# Editing a nanobody against a Cohnella DUF2508 family protein

The surface this nanobody covers is mostly helical, with aromatic and aliphatic side chains lying beside charged ones. It belongs to a DUF2508 family protein from Cohnella, and the sequence used may be a single domain of it.

Target sequence: MNHERIAELRALEADCYGVCFYMLQEEKSALQAAQAALADLYRDGEFWRLQVQERERQLFRVAVSRALKQCGQ

Starting binder, a VHH of 118 residues: QVKLEESGGGLVQAGGSLRLSCAASGRTDNIKIMGWFRQTPGKERELVAAIVLLDDSTHYADSVKGRFTISRDNAKSTVYLQMNSLKPEDTAVYYCAAYASLNNPTYWGPGTQVTVSS

This is the structural model for those sequences.
Amino acid sequence: MNHERIAELRALEADCYGVCFYMLQEEKSALQAAQAALADLYRDGEFWRLQVQERERQLFRVAVSRALKQCGQ
Amino acid sequence: QVKLEESGGGLVQAGGSLRLSCAASGRTDNIKIMGWFRQTPGKERELVAAIVLLDDSTHYADSVKGRFTISRDNAKSTVYLQMNSLKPEDTAVYYCAAYASLNNPTYWGPGTQVTVSS
């Protein structure tokens, strides 16, 4: 487990949750989707090779995708 | 602060088209997502379409895929919803909404009525 990567994802947690809440408008499901998105990003080898701006784009894409899955989309 | 103002709503017959616009003003430079939600009486607001401004990726509810298109004007903080092949079940108040960061609430427009008659 990479402690530097976990610390970076914790710093991004606010944006994951904010995106998921925007999409879902409900706190419990937004938290569940955000947690799933963070787990996806942590395990994504390509994410950690991205430059900072590209990481933000990928974070938003994964968070939106998980929010859609949370509501059966 | 961000202010959103929708336009383009109205009455249209089934099978018709409408184009909604949402103009954003104020501190718009850190908006990350803009999109459209709709609400019918007695129901919760539901997502219709969203565009991620960082990469222009687009996302749609299954009920509107292939019929609605979200887009934006890169020169302006304006987002559009092209609504084609309209059905009576698309009748709702349509709200523009914008996301900037967790520490800011979602910004909402006042809404515009879309009514699709048979």
């Amino acid at each position: 487990m990479n402690h530097e990567r976990i610390a970076e994802l914790r710093a991004l947690e606010a944006d994951c949750y904010g995106v998921c809440f925007y999409m879902l408008q409900e706190e419990k499901s937004a938290l569940q989707a955000a947690q799933a998105a963070l787990a996806d990003l942590y395990r994504d080898g390509e994410f950690w090779r991205l430059q900072v701006q590209e990481r933000e784009r990928q974070l938003f894409r994964v968070a939106v995708s998980r929010a859609l899955k949370q509501c059966g989309q | 602060q961000v202010k959103l103002e929708e336009s383009g709503g109205g009455l249209v017959q089934a099978g018709g088209s409408l184009r909604l616009s949402c103009a954003a003003s104020g501190r718009t430079d850190n908006i990350k997502i803009m999109g459209w939600f709709r609400q019918t009486p007695g129901k919760e607001r539901e997502l219709v379409a969203a565009i991620v401004l960082l990469d222009d990726s687009t996302h749609y509810a299954d009920s509107v895929k292939g019929r609605f298109t979200i887009s934006r004007d890169n020169a302006k903080s304006t987002v559009y919803l092209q609504m084609n092949s309209l059905k009576p079940e698309d009748t709702a108040v349509y709200y523009c909404a914008a996301y900037a960061s967790l520490n800011n609430p979602t910004y909402w427009g006042p809404g515009t009525q879309v009514t699709v008659s048979s």

Numbering runs sequentially along each chain and follows no antibody scheme. Every structure and outcome here is a computed prediction, untested by experiment.

At the start, the binder's three CDR loops and a few framework residues span two stretches of the target, A14 to Q25 and E56 to L68. Each variant is built from the working design, the best so far, and compared with it.

## 1. V52W

Putting tryptophan at CDR2 position 52 leaves the ranking about level. Valine rests against target F60, and the larger ring reaches target E56 as well. Meanwhile, binder K32 moves its salt bridge from target E56 to D15 and leaves F60, and binder L54 loses E56. The bulk seems to trade old contacts for new ones. The working design keeps valine.

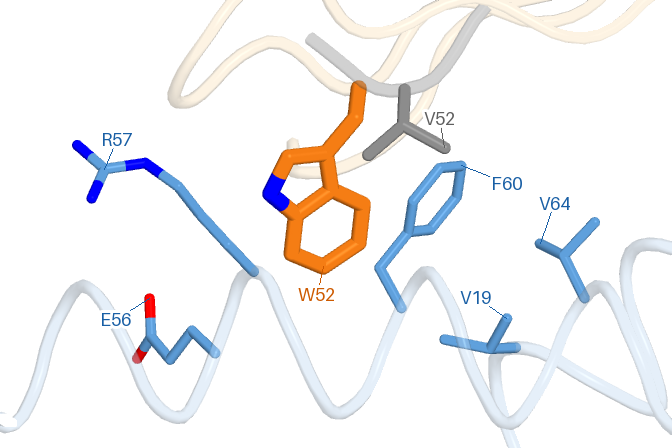
V52W near target E56 and F60, with the old side chain gray, the new one orange and target residues blue, as in all the close-ups. In every panel, a dashed line is a polar contact in that particular model; some don't hold up in repeat predictions, and the text doesn't count them.

## 2. I33L, V52A, Y99T

Together, I33L in CDR1, V52A in CDR2 and Y99T in CDR3 give a predicted loss. Binder I33 lies against target V19, Y22 and F60, and binder Y99 covers those along with G18. Their replacements hold only Y22, while A52 no longer reaches F60. Thinner coverage of this hydrophobic patch is a likely cause, though no single edit can be blamed. All three are dropped.

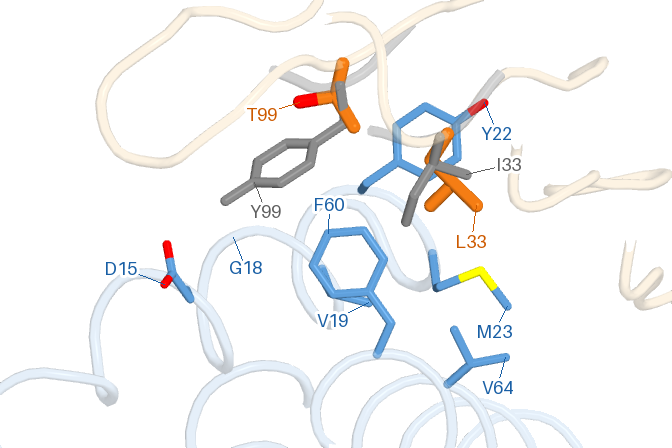
I33L and Y99T beside target G18, V19, Y22 and F60.

## 3. A50W

With A50W in CDR2, predicted affinity is far lower. Alanine only grazes target M23, and with tryptophan the binder has no reliably predicted placement, so there are no new contacts to read. There may simply be too little room for the ring. Alanine stays.

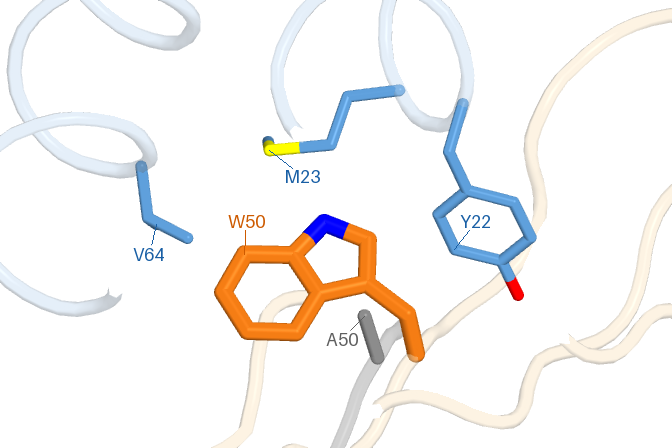
A50W with target Y22, M23 and V64.

## 4. N104F

The CDR3 edit N104F ranks higher. Neither asparagine nor phenylalanine makes a consistent contact with the target here, so the contacts do not explain the gain. F104 enters the working design.

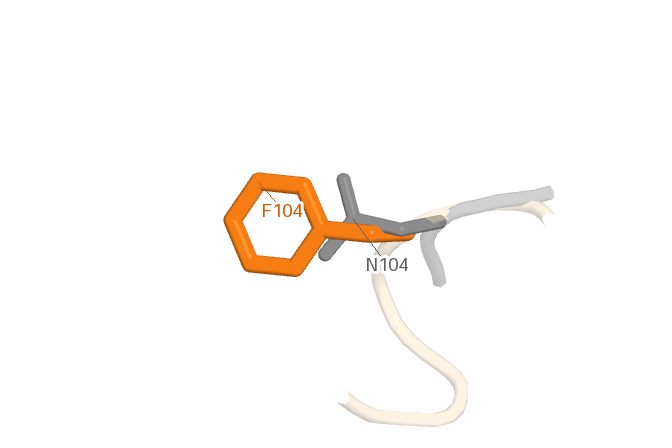
N104F, with no target residue near enough to be drawn.

## 5. T106I

T106I, also in CDR3, brings a predicted gain. Threonine sits against target Y22, and isoleucine keeps that contact while adding target F21. Both side chains are beta-branched, but isoleucine is longer and has no hydroxyl, which plausibly suits these aromatic rings better. The edit is carried forward.

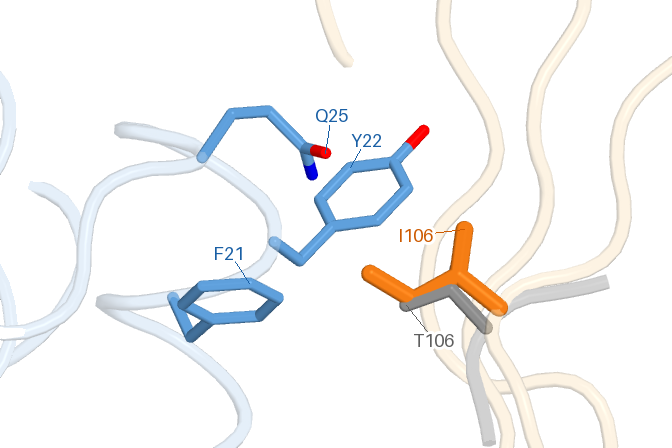
T106I next to target F21, Y22 and Q25.

## 6. A50V, H59W, I106W

Combining A50V and H59W in CDR2 with I106W in CDR3 gives a large predicted loss. In the working design, A50 skims target M23, H59 meets target V64 and L68, and I106 meets target F21 and Y22. The variant has no dependable binding geometry. Each edit adds volume, so crowding is plausible, but their effects cannot be separated. None is kept.

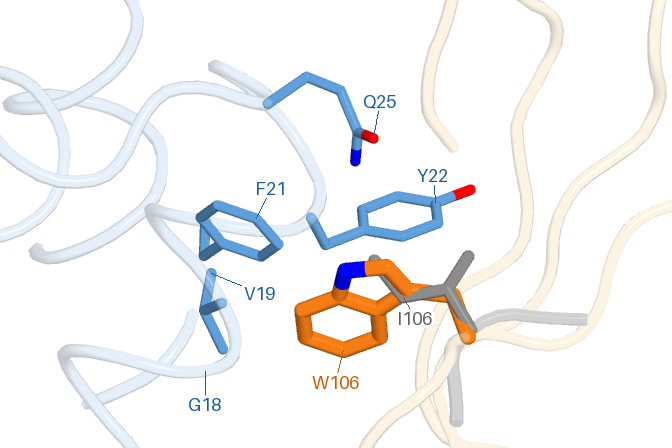
I106W near target G18, V19, F21, Y22 and Q25.

## 7. K32R, V52N, L102G

The variant with K32R in CDR1, V52N in CDR2 and L102G in CDR3 ranks higher. Arginine preserves lysine's salt bridge to target E56 and its contact with F60, and also lies along E56. N52 only brushes target F60, R61 and V64, where valine sat against F60.

Position 102 gives up leucine's contacts with target A14 and Y17, and the glycine backbone hydrogen-bonds to target D15. Binder Y99 now touches and hydrogen-bonds to D15 too, and binder F104 gains target Y17. Glycine may let CDR3 settle closer to the helix, but the credit belongs to the set. All three edits join the working design.

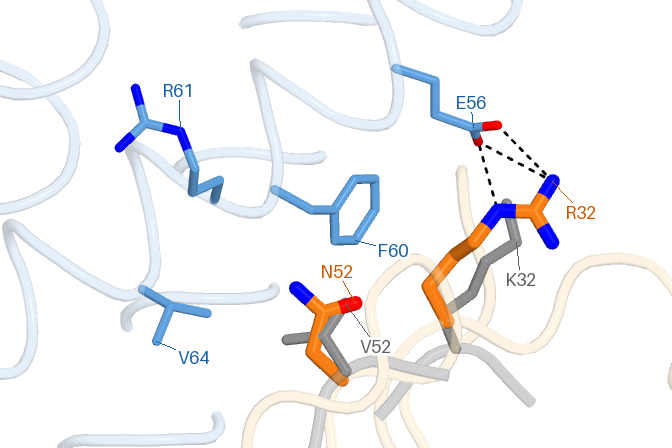
K32R and V52N with target E56, F60, R61 and V64.

## 8. I31V, I33L, T58L

I31V and I33L in CDR1, made with T58L in CDR2, leave predicted affinity essentially unchanged. Positions 31 and 58 have no lasting target contact before or after. L33 keeps isoleucine's contacts with target Y22 and F60 and adds V19, with no net benefit to the variant. The working design stands.

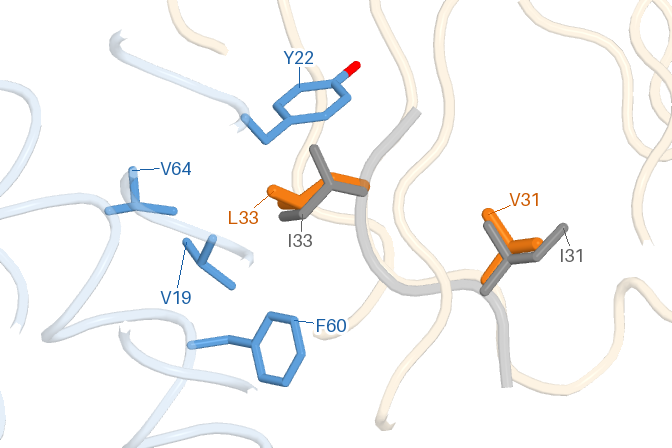
I33L and I31V, shown with target V19, Y22, F60 and V64.

## 9. I33L

On its own, I33L ranks about the same. This time leucine holds target Y22 and gains V19 but lets go of F60, apparently an even exchange between hydrophobic partners. That hints that the loss in variant 2 owes more to V52A or Y99T, although the background differs. Isoleucine is retained.

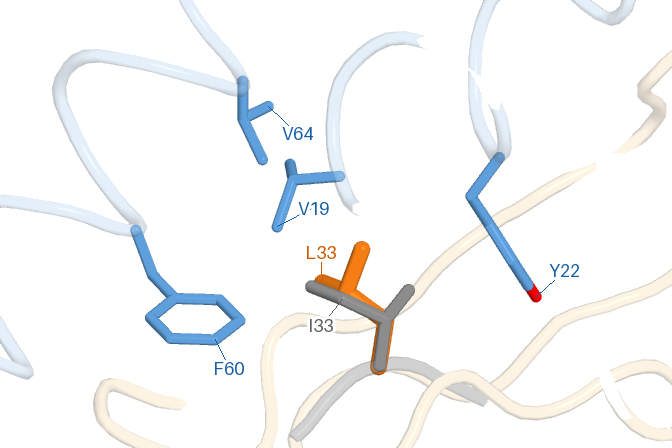
I33L among target V19, Y22, F60 and V64.

## 10. D29S

The CDR1 edit D29S produces no appreciable predicted change. Neither aspartate nor serine engages the target consistently, so this negative charge seems to matter little to the interface. The edit is set aside.

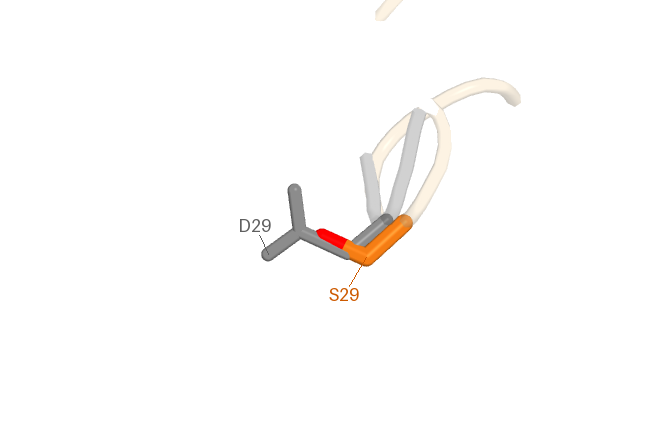
D29S, which has no target residue close enough to draw.

## 11. L54F, A98R, G102E

Predicted affinity is much lower with L54F in CDR2 plus A98R and G102E in CDR3. F54 meets the same target residues as leucine, namely E56, R57 and F60, and position 98 only grazes target Y22 either way. E102 loses glycine's backbone hydrogen bond to target D15, and binder Y99 no longer rests against D15. A new salt bridge from binder D55 to target R61 does not rescue the variant.

The disruption around D15 makes G102E a suspect, since it puts an acid near an acid, but it is not tested alone. The set is discarded.

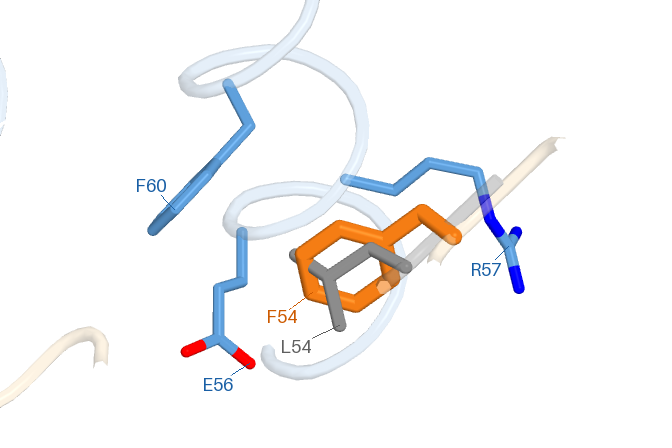
L54F against target E56, R57 and F60.

## 12. S101E

S101E in CDR3 causes a large predicted loss. In the working design, the serine hydrogen-bonds to both target D15 and E56. Glutamate replaces those bonds with a negative charge close to both carboxylates. Lost hydrogen bonding and charge repulsion together probably account for the drop. Serine remains.

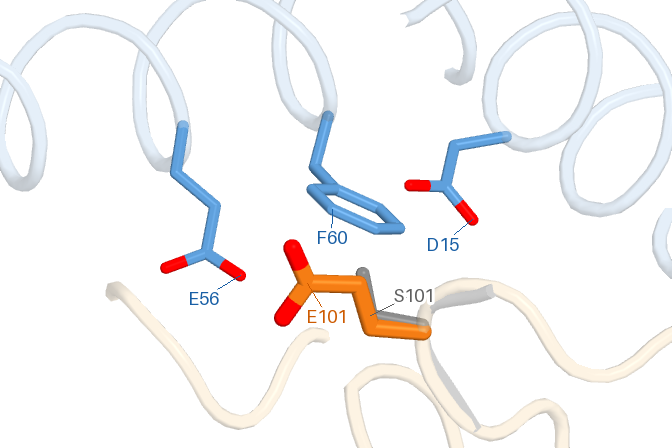
S101E with target D15, E56 and F60.

## 13. M34R

M34R in CDR1 makes little difference to the ranking. Methionine and arginine both have only glancing contact with target Y22. Elsewhere, binder D55 gains a salt bridge to target R61 and binder F104 loses target Y17, shifts that may offset each other or count for little. Methionine is kept.

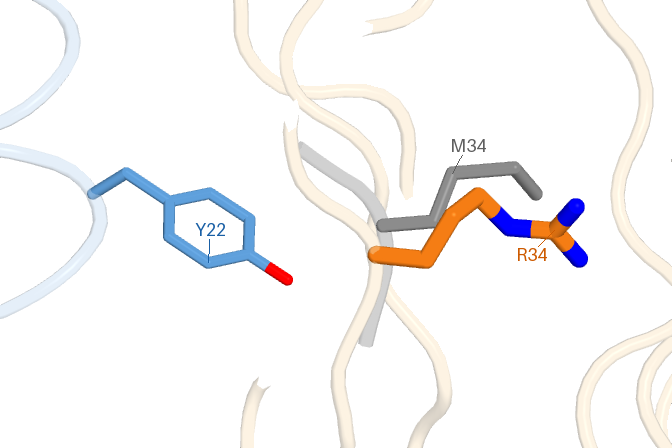
M34R beside target Y22.

## 14. F104H

Predicted affinity holds roughly steady with F104H in CDR3. Phenylalanine by now lies against target Y17, G18 and F21, whereas histidine has no persistent target contact. The contacts do not explain the tie. As in variant 4, the outcome at this position does not track direct packing. The working design keeps F104.

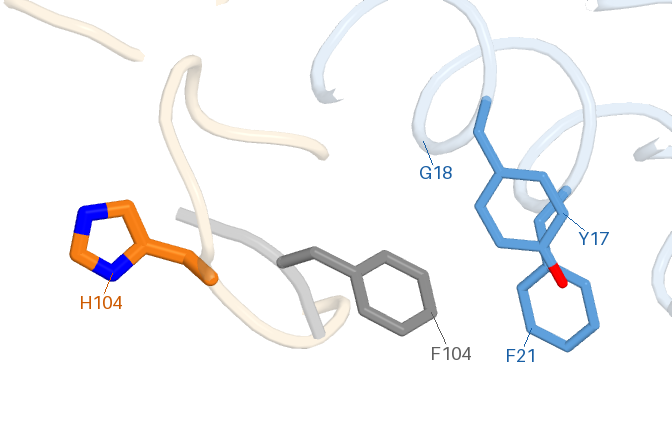
F104H near target Y17, G18 and F21.

## 15. R32T

The CDR1 edit R32T ranks far lower. Arginine forms a salt bridge with target E56 and lies against E56 and F60, while the short, neutral threonine only skims E56. Binder Y99 also loses target F60, though binder I33 picks up target V19. The missing charge pair and the reduced cover over F60 could both contribute. Arginine stays.

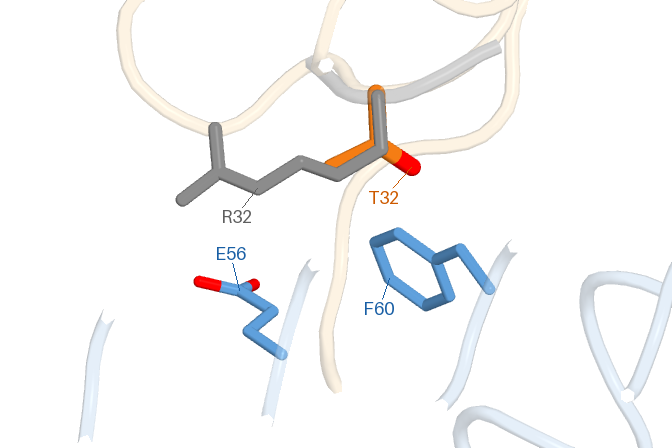
R32T with target E56 and F60.

## 16. R32S

Serine in place of binder R32 gives a large predicted loss as well. S32 still touches target F60 but has no contact with E56, and binder F104 loses target Y17. Serine and threonine both forfeit the salt bridge that lysine and arginine can make, which suggests that this position needs reach and positive charge. The edit is not adopted.

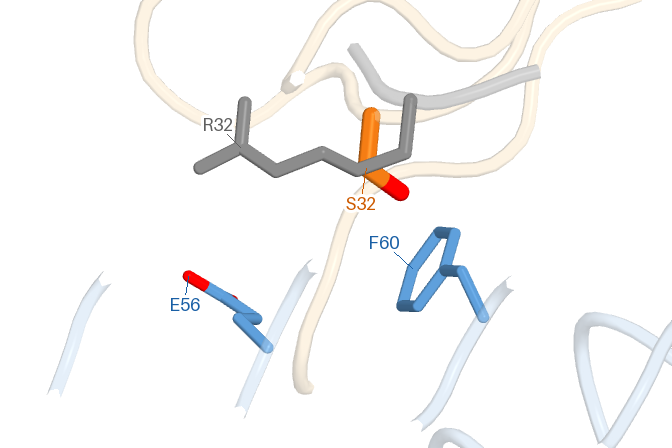
R32S alongside target E56 and F60.

## The resulting design

The best design overall is variant 7, carrying K32R, V52N, L102G, N104F and T106I. It ranks far higher than the start, and its interface is predicted with confidence.

Final sequence: QVKLEESGGGLVQAGGSLRLSCAASGRTDNIRIMGWFRQTPGKERELVAAINLLDDSTHYADSVKGRFTISRDNAKSTVYLQMNSLKPEDTAVYYCAAYASGNFPIYWGPGTQVTVSS

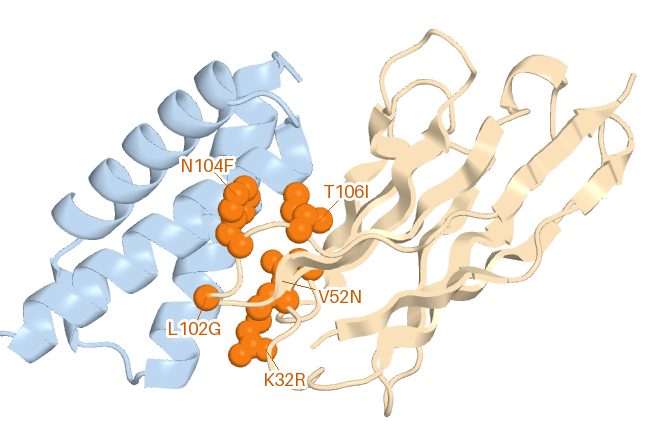
The whole final complex, with the target pale blue, the binder pale orange and the side chains that differ from the start as orange spheres.

## What this target wants from a binder

The predictions favor hydrophobic cover over target V19, F21, Y22 and F60. Binder Y99 supplies a broad aromatic surface, position 33 accepts isoleucine or leucine, and position 106 does better with isoleucine than threonine. The backbones of binder G35 and A97 hydrogen-bond to target Y22. Binder L54, H59 and framework residues F37, L47 and W108 complete the footprint, though none is tested alone. At binder position 104, phenylalanine ranks above asparagine and about level with histidine, for reasons the contacts leave open.

At the target's acidic pair, D15 and E56, the predictions favor a long, positive side chain at binder position 32 and a neutral hydrogen-bond donor such as serine at 101. Glycine at 102 brings its backbone to D15, although its benefit is seen only in combination.

They disfavor short, neutral residues at binder position 32, negative charge at 101 and possibly 102, and tryptophan at 50. Shrinking positions 52 and 99 together, or enlarging 50, 59 and 106 together, also accompanies predicted losses. The edits tried at binder positions 29, 31, 34 and 58, which have little or no target contact, offer no predicted gain.